# Mutations in a minibinder against a Trifolieae DRBM domain-containing protein

Target, a DRBM domain-containing protein from Trifolieae (possibly a single domain of it): MYKAQLQELCQRQMWNLPKYSTQQNGGLPHNPSFKASVVVNGVTFITSDAFKTTKEAQNQAALVAFTNLSSSPPSGTLSLHVFALFP

Starting minibinder, 67 residues: SRAALLRQYESMQRRLLRKLAAMEAGLPPEEEEEEEEEERGMDEEDVRIVLRNTARFIRRLRALLAQ

A model of the two together, with the target as the first chain:
């Protein structure tokens, strides 16, 4: 769900496709743990929590990115408001 | 560049059309080699939404490049 919304935002802004990266954050084969990141317009958004599947991790990274980017007016030179997440 | 952007989204469109056809045929989803991370785990509804938006965007990019 959030992956599709984030991708639509990138299209509206004329940005490259969002680029996801998922890594196993430890765990055993029966209890794996994953974190994800997504890069959008040069800004990296990372999940703070670990998830049991790569799908959950990526959806959460997309949610973080979309929420932060949607609350910001990234209209280029219109206004210099930095609402992108910089932890 | 807009041309590079167009190529990127056209490539995604081709991959998602293939994915949708497989879903409609009941075939197992591909997991790794031919699927990009950004497309992984999308259900049929998400794929349809993205394809619709992407077709519109590709037409926009092609029009801009033709100017």
């Amino acid at each position: 769900m959030y992956k599709a919304q984030l991708q639509e935002l990138c299209q509206r802004q004329m940005w490259n496709l969002p680029k996801y990266s998922t890594q196993q954050n430890g765990g055993l084969p029966h209890n794996p743990s994953f974190k994800a990141s997504v890069v959008v317009n040069g800004v990296t958004f990372i999940t703070s929590d670990a998830f049991k599947t790569t799908k959950e991790a990526q959806n959460q990274a997309a949610l973080v990115a979309f929420t932060n980017l949607s609350s910001s007016p990234p209209s280029g030179t219109l206004s210099l408001h930095v609402f992108a997440l910089f932890p | 560049s807009r041309a590079a952007l167009l190529r990127q989204y056209e490539s995604m469109q081709r991959r998602l059309l293939r994915k949708l056809a497989a879903m409609e045929a009941g075939l197992p989803p591909e997991e790794e080699e031919e699927e990009e991370e950004e497309e992984r785990g999308m259900d049929e509804e998400d794929v349809r939404i993205v394809l619709r938006n992407t077709a519109r965007f590709i037409r926009r990019l092609r029009a801009l490049l033709a100017q």

The target site comprised helical residues (including Lys3, Ala4, Gln7, Gln11, Lys55 and Gln58), a strand from Lys19 to Thr22, and loop residues Met1 and Met14 to Pro18. In the starting design, binder helix 1 lay against target Asn16 and Leu17, helix 2 ran past target Ala4, Gln11 and Met14, and an acidic loop reached target Lys3 and the strand.

All structures and binding outcomes were computational estimates, and none was measured. Each variant was made from and compared with the best binder so far, called the parent; all mutations were in the binder.

(1) Glu39Tyr, Asn53Lys and Phe57Asn together were predicted to weaken binding greatly. In the parent, binder Asn53 rested on target Glu8 and binder Phe57 on target Gln11 and Met14, while position 39 hardly reached the target. The variant could not be placed reliably, so loss of aromatic packing was only one possible cause.

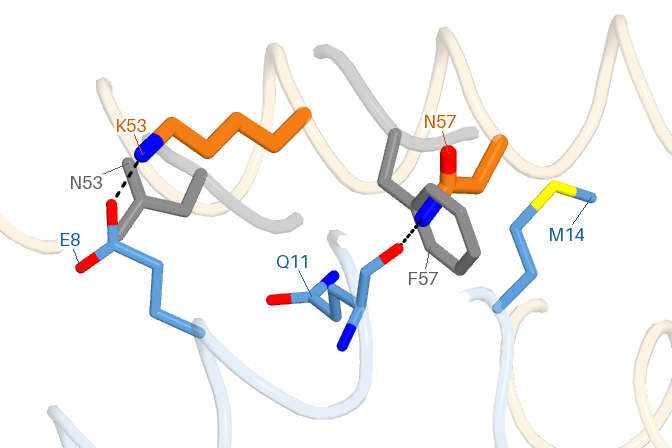
Asn53Lys and Phe57Asn, with old side chains in gray, new ones in orange, and target Glu8, Gln11 and Met14 in blue. Each close-up shows one of several predicted models, with close polar atoms joined by dashes; the text goes by what most predictions agree on, which may be fewer bonds.

(2) With Glu37Tyr, Glu39Gln and Leu61Lys, predicted affinity fell sharply. Binder Glu37 had hydrogen-bonded to target Gln58, and binder Leu61 had lain against target Met14. A charged lysine may suit that methionine poorly, but no dependable model of the complex emerged to support the idea.

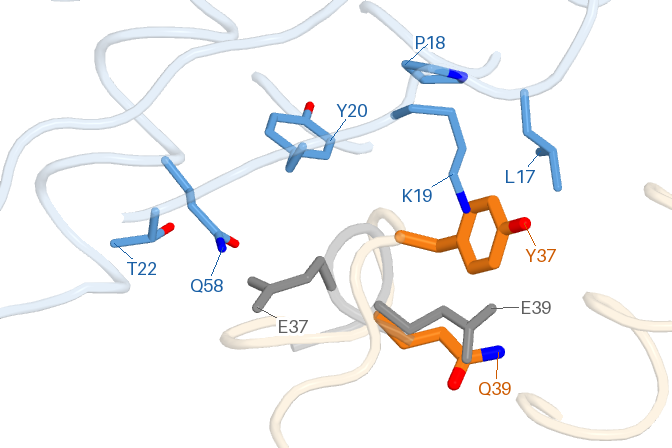
Glu37Tyr and Glu39Gln overlaid on the parent's pose, near target Lys19, Tyr20, Thr22 and Gln58.

(3) The Leu5Arg and Asn53Tyr variant came out far behind in the prediction. It put a charge where binder Leu5 had touched target Met14 and Asn16, and a bulky ring where binder Asn53 had met target Glu8. Either might have disturbed the fit, although the variant's position on the target was too uncertain to tell.

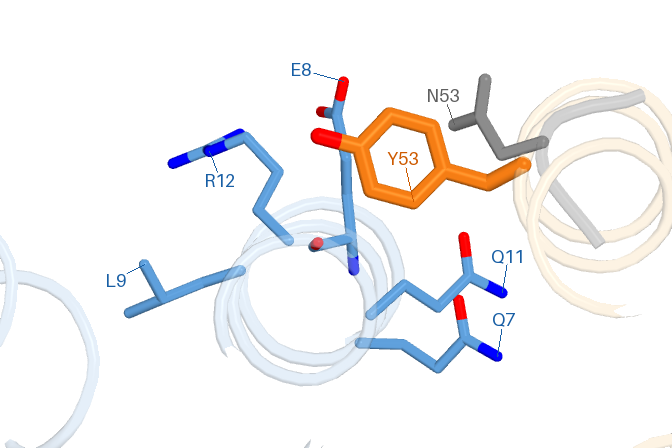
Asn53Tyr overlaid on the parent's pose, near target Gln7, Glu8, Gln11 and Arg12.

(4) Tyr9Arg, Glu38Lys and Phe57Tyr sent computed binding steeply down. Binder Tyr9 had nestled against target Gln11 and Leu17 and hydrogen-bonded to the target Trp15 backbone, while binder Glu38 had formed a salt bridge with target Lys19. The mutations removed that ring, reversed that charge and added a hydroxyl at position 57. Without a reliable pose, their effects could not be separated.

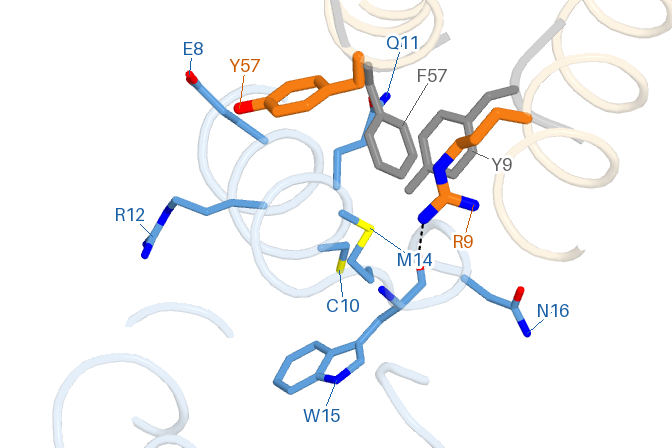
Tyr9Arg and Phe57Tyr with target Gln11, Met14, Trp15 and Asn16.

(5) Met12His and Asp46Glu were predicted to strengthen binding greatly. Binder His12 kept the methionine's contact with target Leu17 but met target Gln7 with a hydrogen bond in place of simple packing. Binder Glu46, longer by one methylene, retained the bond to the target Met1 backbone and added one to that of target Ala4. Elsewhere, binder Tyr9 gained contact with target Gln7, and binder Thr54 lost its bond to target Gln11. Better polar pairing plausibly explained the gain, though neither mutation was tested alone. Both were carried forward.

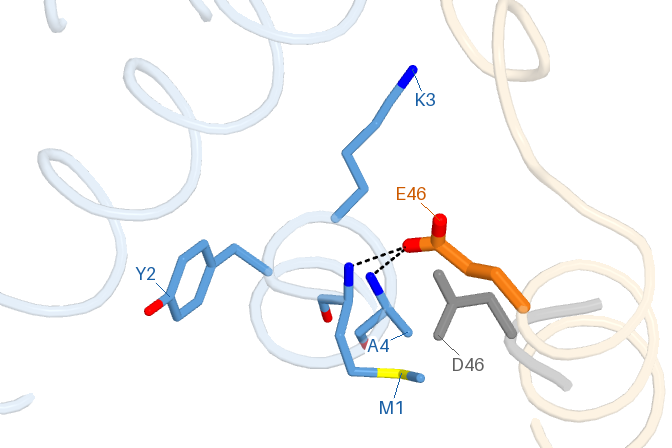
Asp46Glu with target Met1, Tyr2, Lys3 and Ala4.

(6) Gln8Glu with Leu64Met left predicted binding essentially unchanged. Binder Glu8 added a hydrogen bond to target Asn16 and a salt bridge to target Lys19, and binder Met64 settled against target Met14. However, binder Glu38 lost its own bridge to that lysine, suggesting that one charge pair had merely replaced another. The parent was retained.

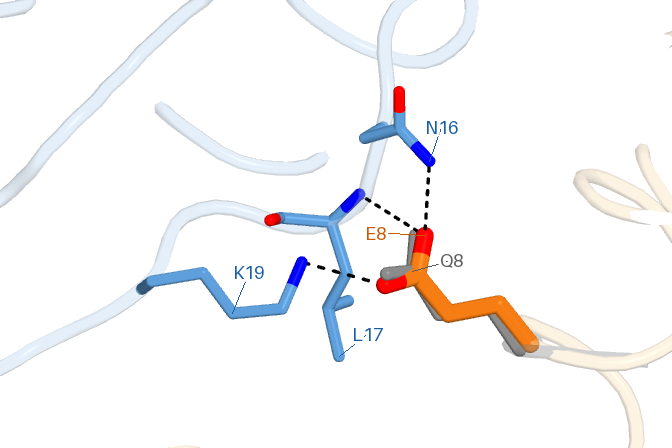
Gln8Glu with target Asn16, Leu17 and Lys19.

(7) After Glu38Asn, Met42Lys and Phe57Ile, predicted binding was much reduced. The mutations removed the acid paired with target Lys19, placed a positive charge where binder Met42 had touched target Lys3, and took away the ring beside target Met14. Each was a plausible liability, but the complex was modelled too uncertainly to assign new contacts.

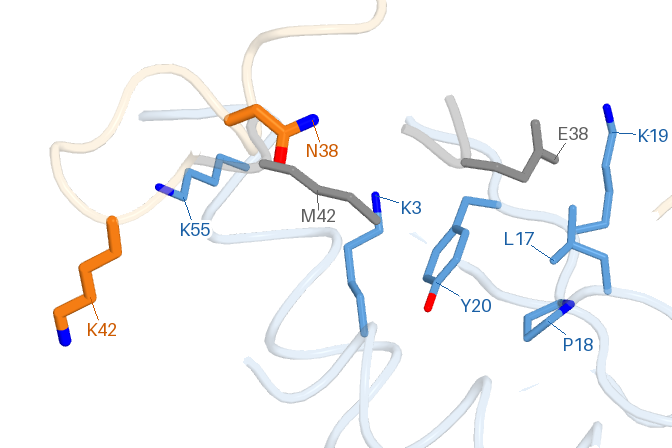
Glu38Asn and Met42Lys overlaid on the parent's pose, near target Lys3, Leu17, Lys19 and Lys55.

(8) Glu37Asn, Gly41Asp and Ile49Phe made predicted affinity fall a long way. Binder Glu37 had hydrogen-bonded to target Lys3, Ser21, Thr22 and Gln58, whereas asparagine only grazed the site. Binder Asp41 bonded to target Thr54 and Lys55, and position 49 shifted its contact from target Met1 to Ala4. Binder Glu38 and Arg40 also lost interactions, so a broader disturbance of the loop may have been responsible.

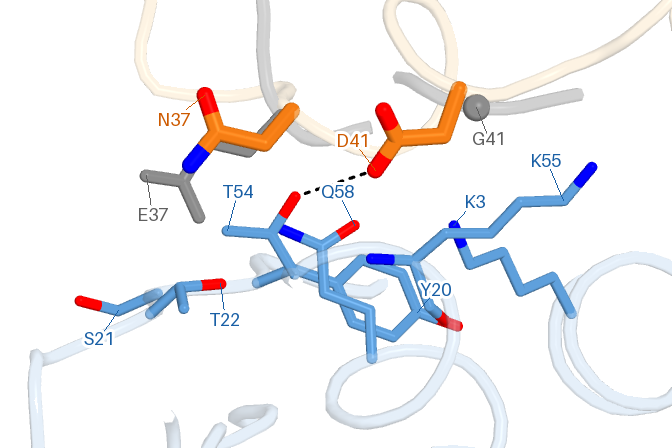
Glu37Asn and Gly41Asp with target Tyr20, Thr22, Thr54, Lys55 and Gln58.

(9) The combination of Glu37Ala and Phe57Ser finished far behind the parent in the prediction. Binder Ala37 still touched target Tyr20 and kept its backbone bond to target Lys3, but lost the other hydrogen bonds. Binder Ser57 reached target Gln11 but no longer target Met14. Trimming two separate parts of the interface at once probably contributed.

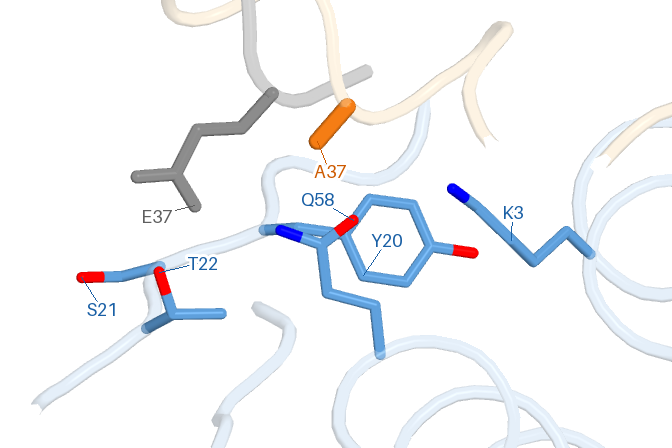
Glu37Ala with target Lys3, Tyr20, Ser21, Thr22 and Gln58.

(10) With Glu37Lys and Glu45Gln, computed binding stayed about level. Binder Lys37 gave up the glutamate's hydrogen bonds, binder Gln45 drew away from target Met1, and the salt bridge to target Lys19 disappeared. The contacts did not explain this tolerance, which argued against blaming other declines on the loss of binder Glu37 alone. Neither mutation was kept.

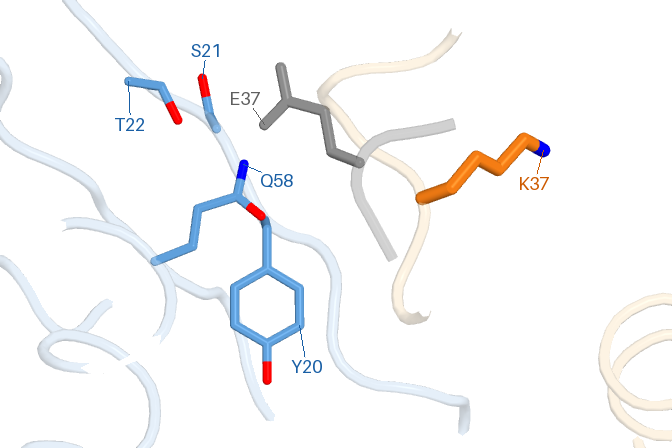
Glu37Lys with target Tyr20, Ser21, Thr22 and Gln58.

(11) Glu37Arg and Phe57Val were predicted to weaken binding severely. Binder Arg37 kept only the backbone bond to target Lys3, although neighboring loop residues picked up contacts with target Tyr20 and Gln58. Binder Val57 lost touch with target Met14. Because a positive residue at position 37 had been tolerated in variant 10, the missing phenyl ring seemed the likelier cause.

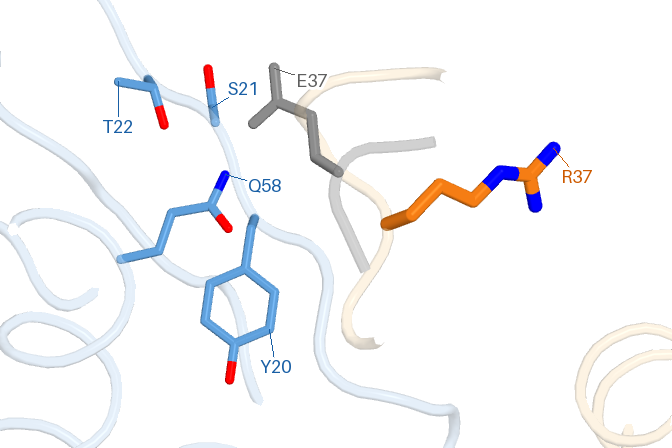
Glu37Arg with target Tyr20, Ser21, Thr22 and Gln58.

(12) With Gln8Glu, Glu38Leu and Arg40Gln, predicted affinity rose. Binder Glu8 again bonded to target Asn16 and Lys19. Binder Leu38 gave up the salt bridge and lay against target Tyr20 as well as Leu17, while binder Gln40 added a hydrogen bond to target Gln58. Both loop residues kept their backbone bonds to target Lys3. Since Gln8Glu had brought no net gain in variant 6, it may have served here to pair the lysine while position 38 took on nonpolar packing. This variant became the parent.

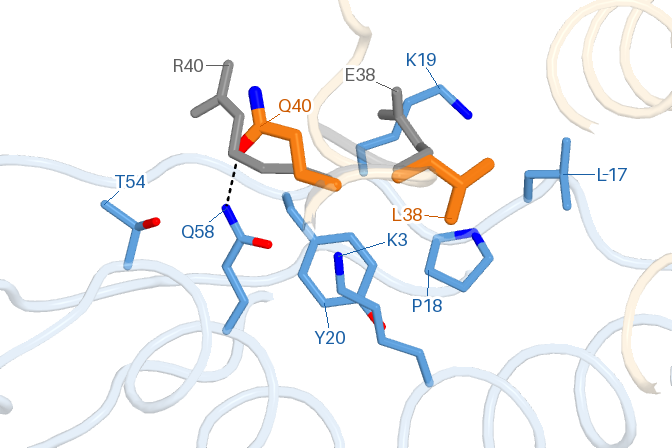
Glu38Leu and Arg40Gln with target Lys3, Leu17, Lys19, Tyr20 and Gln58.

(13) Leu5Ile, Glu37Asp and Leu38Met reduced predicted binding. Binder Ile5 added contact with target Trp15, and binder Met38 with target Lys3 and Gln7. However, the shorter binder Asp37 no longer reached the target strand, and binder Tyr9 lost its bond to the target Trp15 backbone. The extra packing apparently did not offset the other changes.

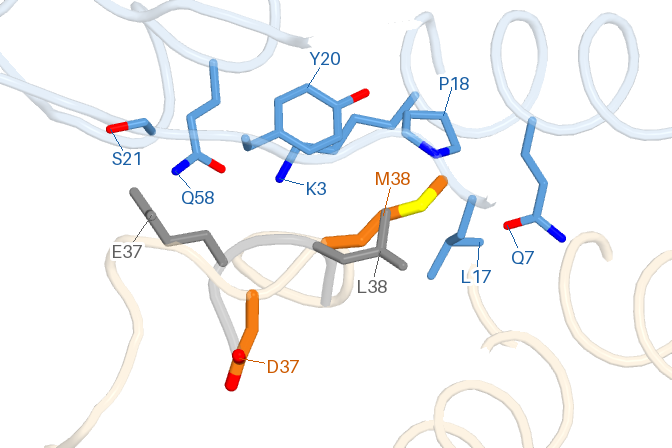
Leu38Met and Glu37Asp with target Lys3, Gln7, Leu17, Tyr20 and Gln58.

(14) When His12Phe was combined with Glu37Ser, computed binding went down sharply. Binder Phe12 still rested on target Leu17 but lacked the ring nitrogens needed to bond to target Gln7. Binder Ser37 retained only its backbone bond to target Lys3, and binder Gln40 lost its bond to target Gln58. The combined loss of polar contacts was a plausible cause.

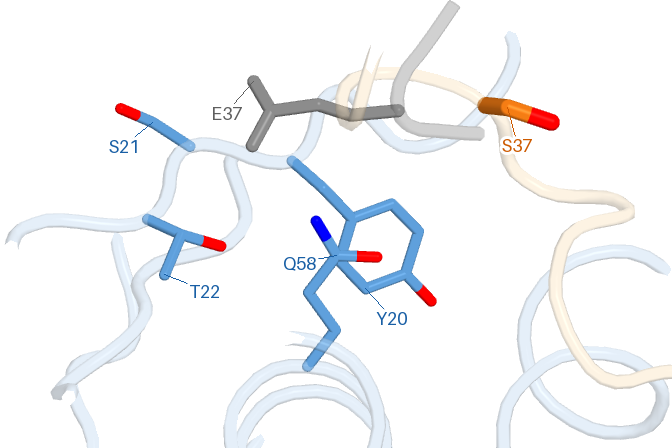
Glu37Ser with target Tyr20, Ser21, Thr22 and Gln58.

(15) The variant bearing Leu38Ser, Phe57Leu and Leu64Glu trailed far behind in the prediction. Binder Ser38 kept contact with target Tyr20 but lost target Leu17 and Lys3, and binder Glu37 let go of target Thr22. Binder Leu57 still met target Gln11 and Met14, and position 64 remained peripheral. The contacts pointed to the loop, although leucine may also have been an imperfect substitute for the ring.

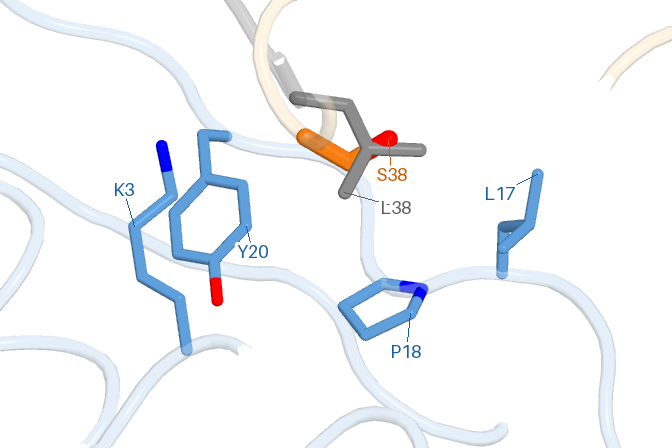
Leu38Ser with target Lys3, Leu17, Pro18 and Tyr20.

(16) Leu5Phe and Leu61Tyr made little difference to predicted affinity. Binder Phe5 spread from target Asn16 onto Met14 and Trp15, and binder Tyr61 preserved the contact with target Met14. Meanwhile, binder Glu8 lost its hydrogen bonds to target Asn16 and Leu17, perhaps cancelling the added packing. The parent was retained.

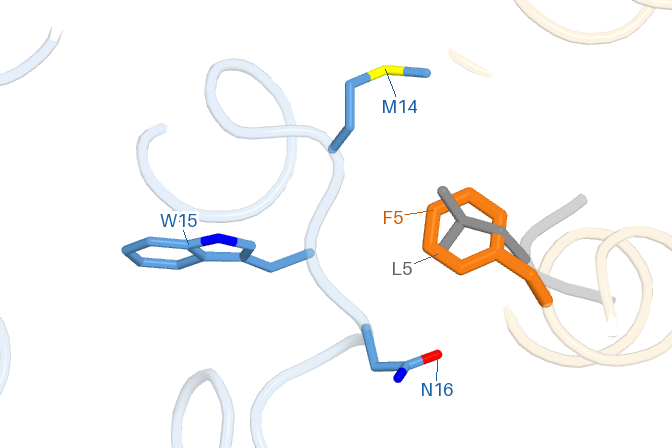
Leu5Phe with target Met14, Trp15 and Asn16.

(17) For His12Tyr, Glu37Asp and Gln40Glu, predicted binding was greatly reduced. Binder Tyr12 still bonded to target Gln7, but binder Asp37 and Glu40 both lost their bonds to target Lys3 and Gln58 and were left with only glancing contact. Disengagement of the loop was therefore the more apparent explanation.

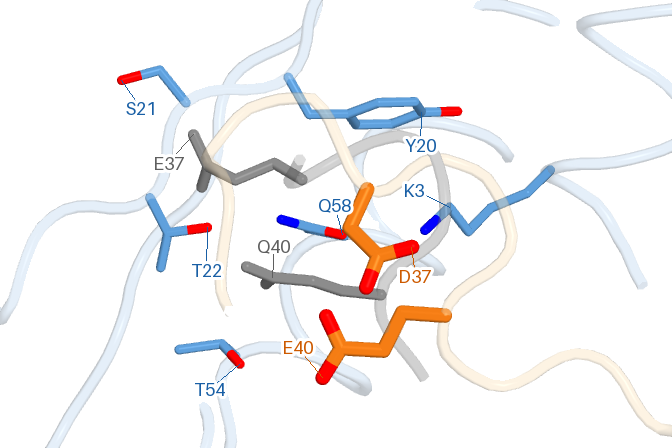
Glu37Asp and Gln40Glu with target Lys3, Tyr20, Thr22 and Gln58.

(18) Arg2Met, Gly41Ile and Thr54Leu brought a large fall in computed binding. Position 2 stayed at the margin. Binder Ile41 traded glycine's backbone bond to target Lys55 for packing against target Lys3, Lys55, Gln58 and Asn59, while binder Glu37 lost strand contacts. Binder Leu54 could not make the hydrogen bond that threonine had formed with target Gln7. A displaced loop, the missing hydroxyl or both may have been responsible.

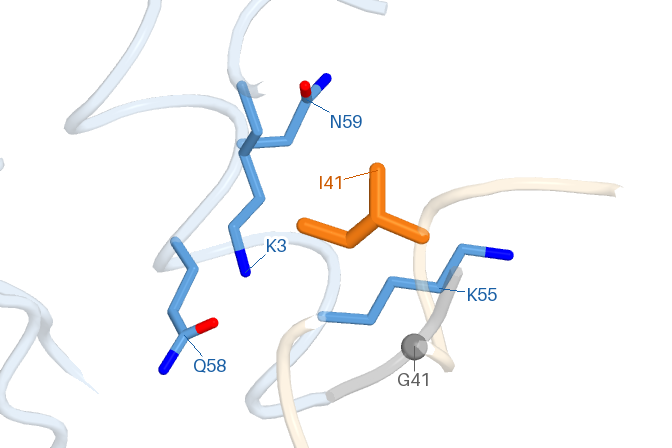
Gly41Ile with target Lys3, Lys55, Gln58 and Asn59.

The best design overall was variant 12, which carried Gln8Glu, Met12His, Glu38Leu, Arg40Gln and Asp46Glu and came out far ahead of the starting design in the prediction.

Final sequence: SRAALLREYESHQRRLLRKLAAMEAGLPPEEEEEEEELEQGMDEEEVRIVLRNTARFIRRLRALLAQ

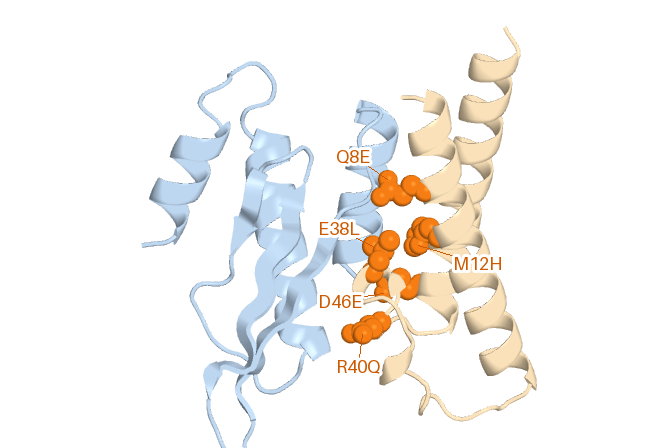
The final complex, with the target in pale blue, the binder in pale orange and side chains differing from the start as orange spheres.

The predictions favored a binder that engaged this target with both helices and the loop between them, although preferences at single positions remained inferences from grouped mutations. On helix 1, they favored an acid at position 8 for target Lys19, tyrosine at 9 against target Gln11 and Leu17, and histidine at 12, able both to pack and to bond to target Gln7. On helix 2, they favored glutamate at 46 to reach the target backbone at Ala4, a small hydrogen-bonding residue at 54, and phenylalanine at 57 against target Gln11 and Met14. Every variant that replaced this phenylalanine fared far worse, though each carried other mutations too.

In the loop, the predictions favored backbone bonds to target Lys3, leucine at 38 against target Leu17 and Tyr20, a neutral amide at 40 for target Gln58, and glycine at 41. Glutamate at 37 made the fullest contact with the target strand, although one lysine variant held level without it. Aromatic residues at 5 and 61 were tolerated without benefit. The changes to avoid, as far as the predictions showed, were positive charge at those two positions, substitution at 41 or 57, shorter side chains at 37, and added bulk that came at the expense of existing hydrogen bonds.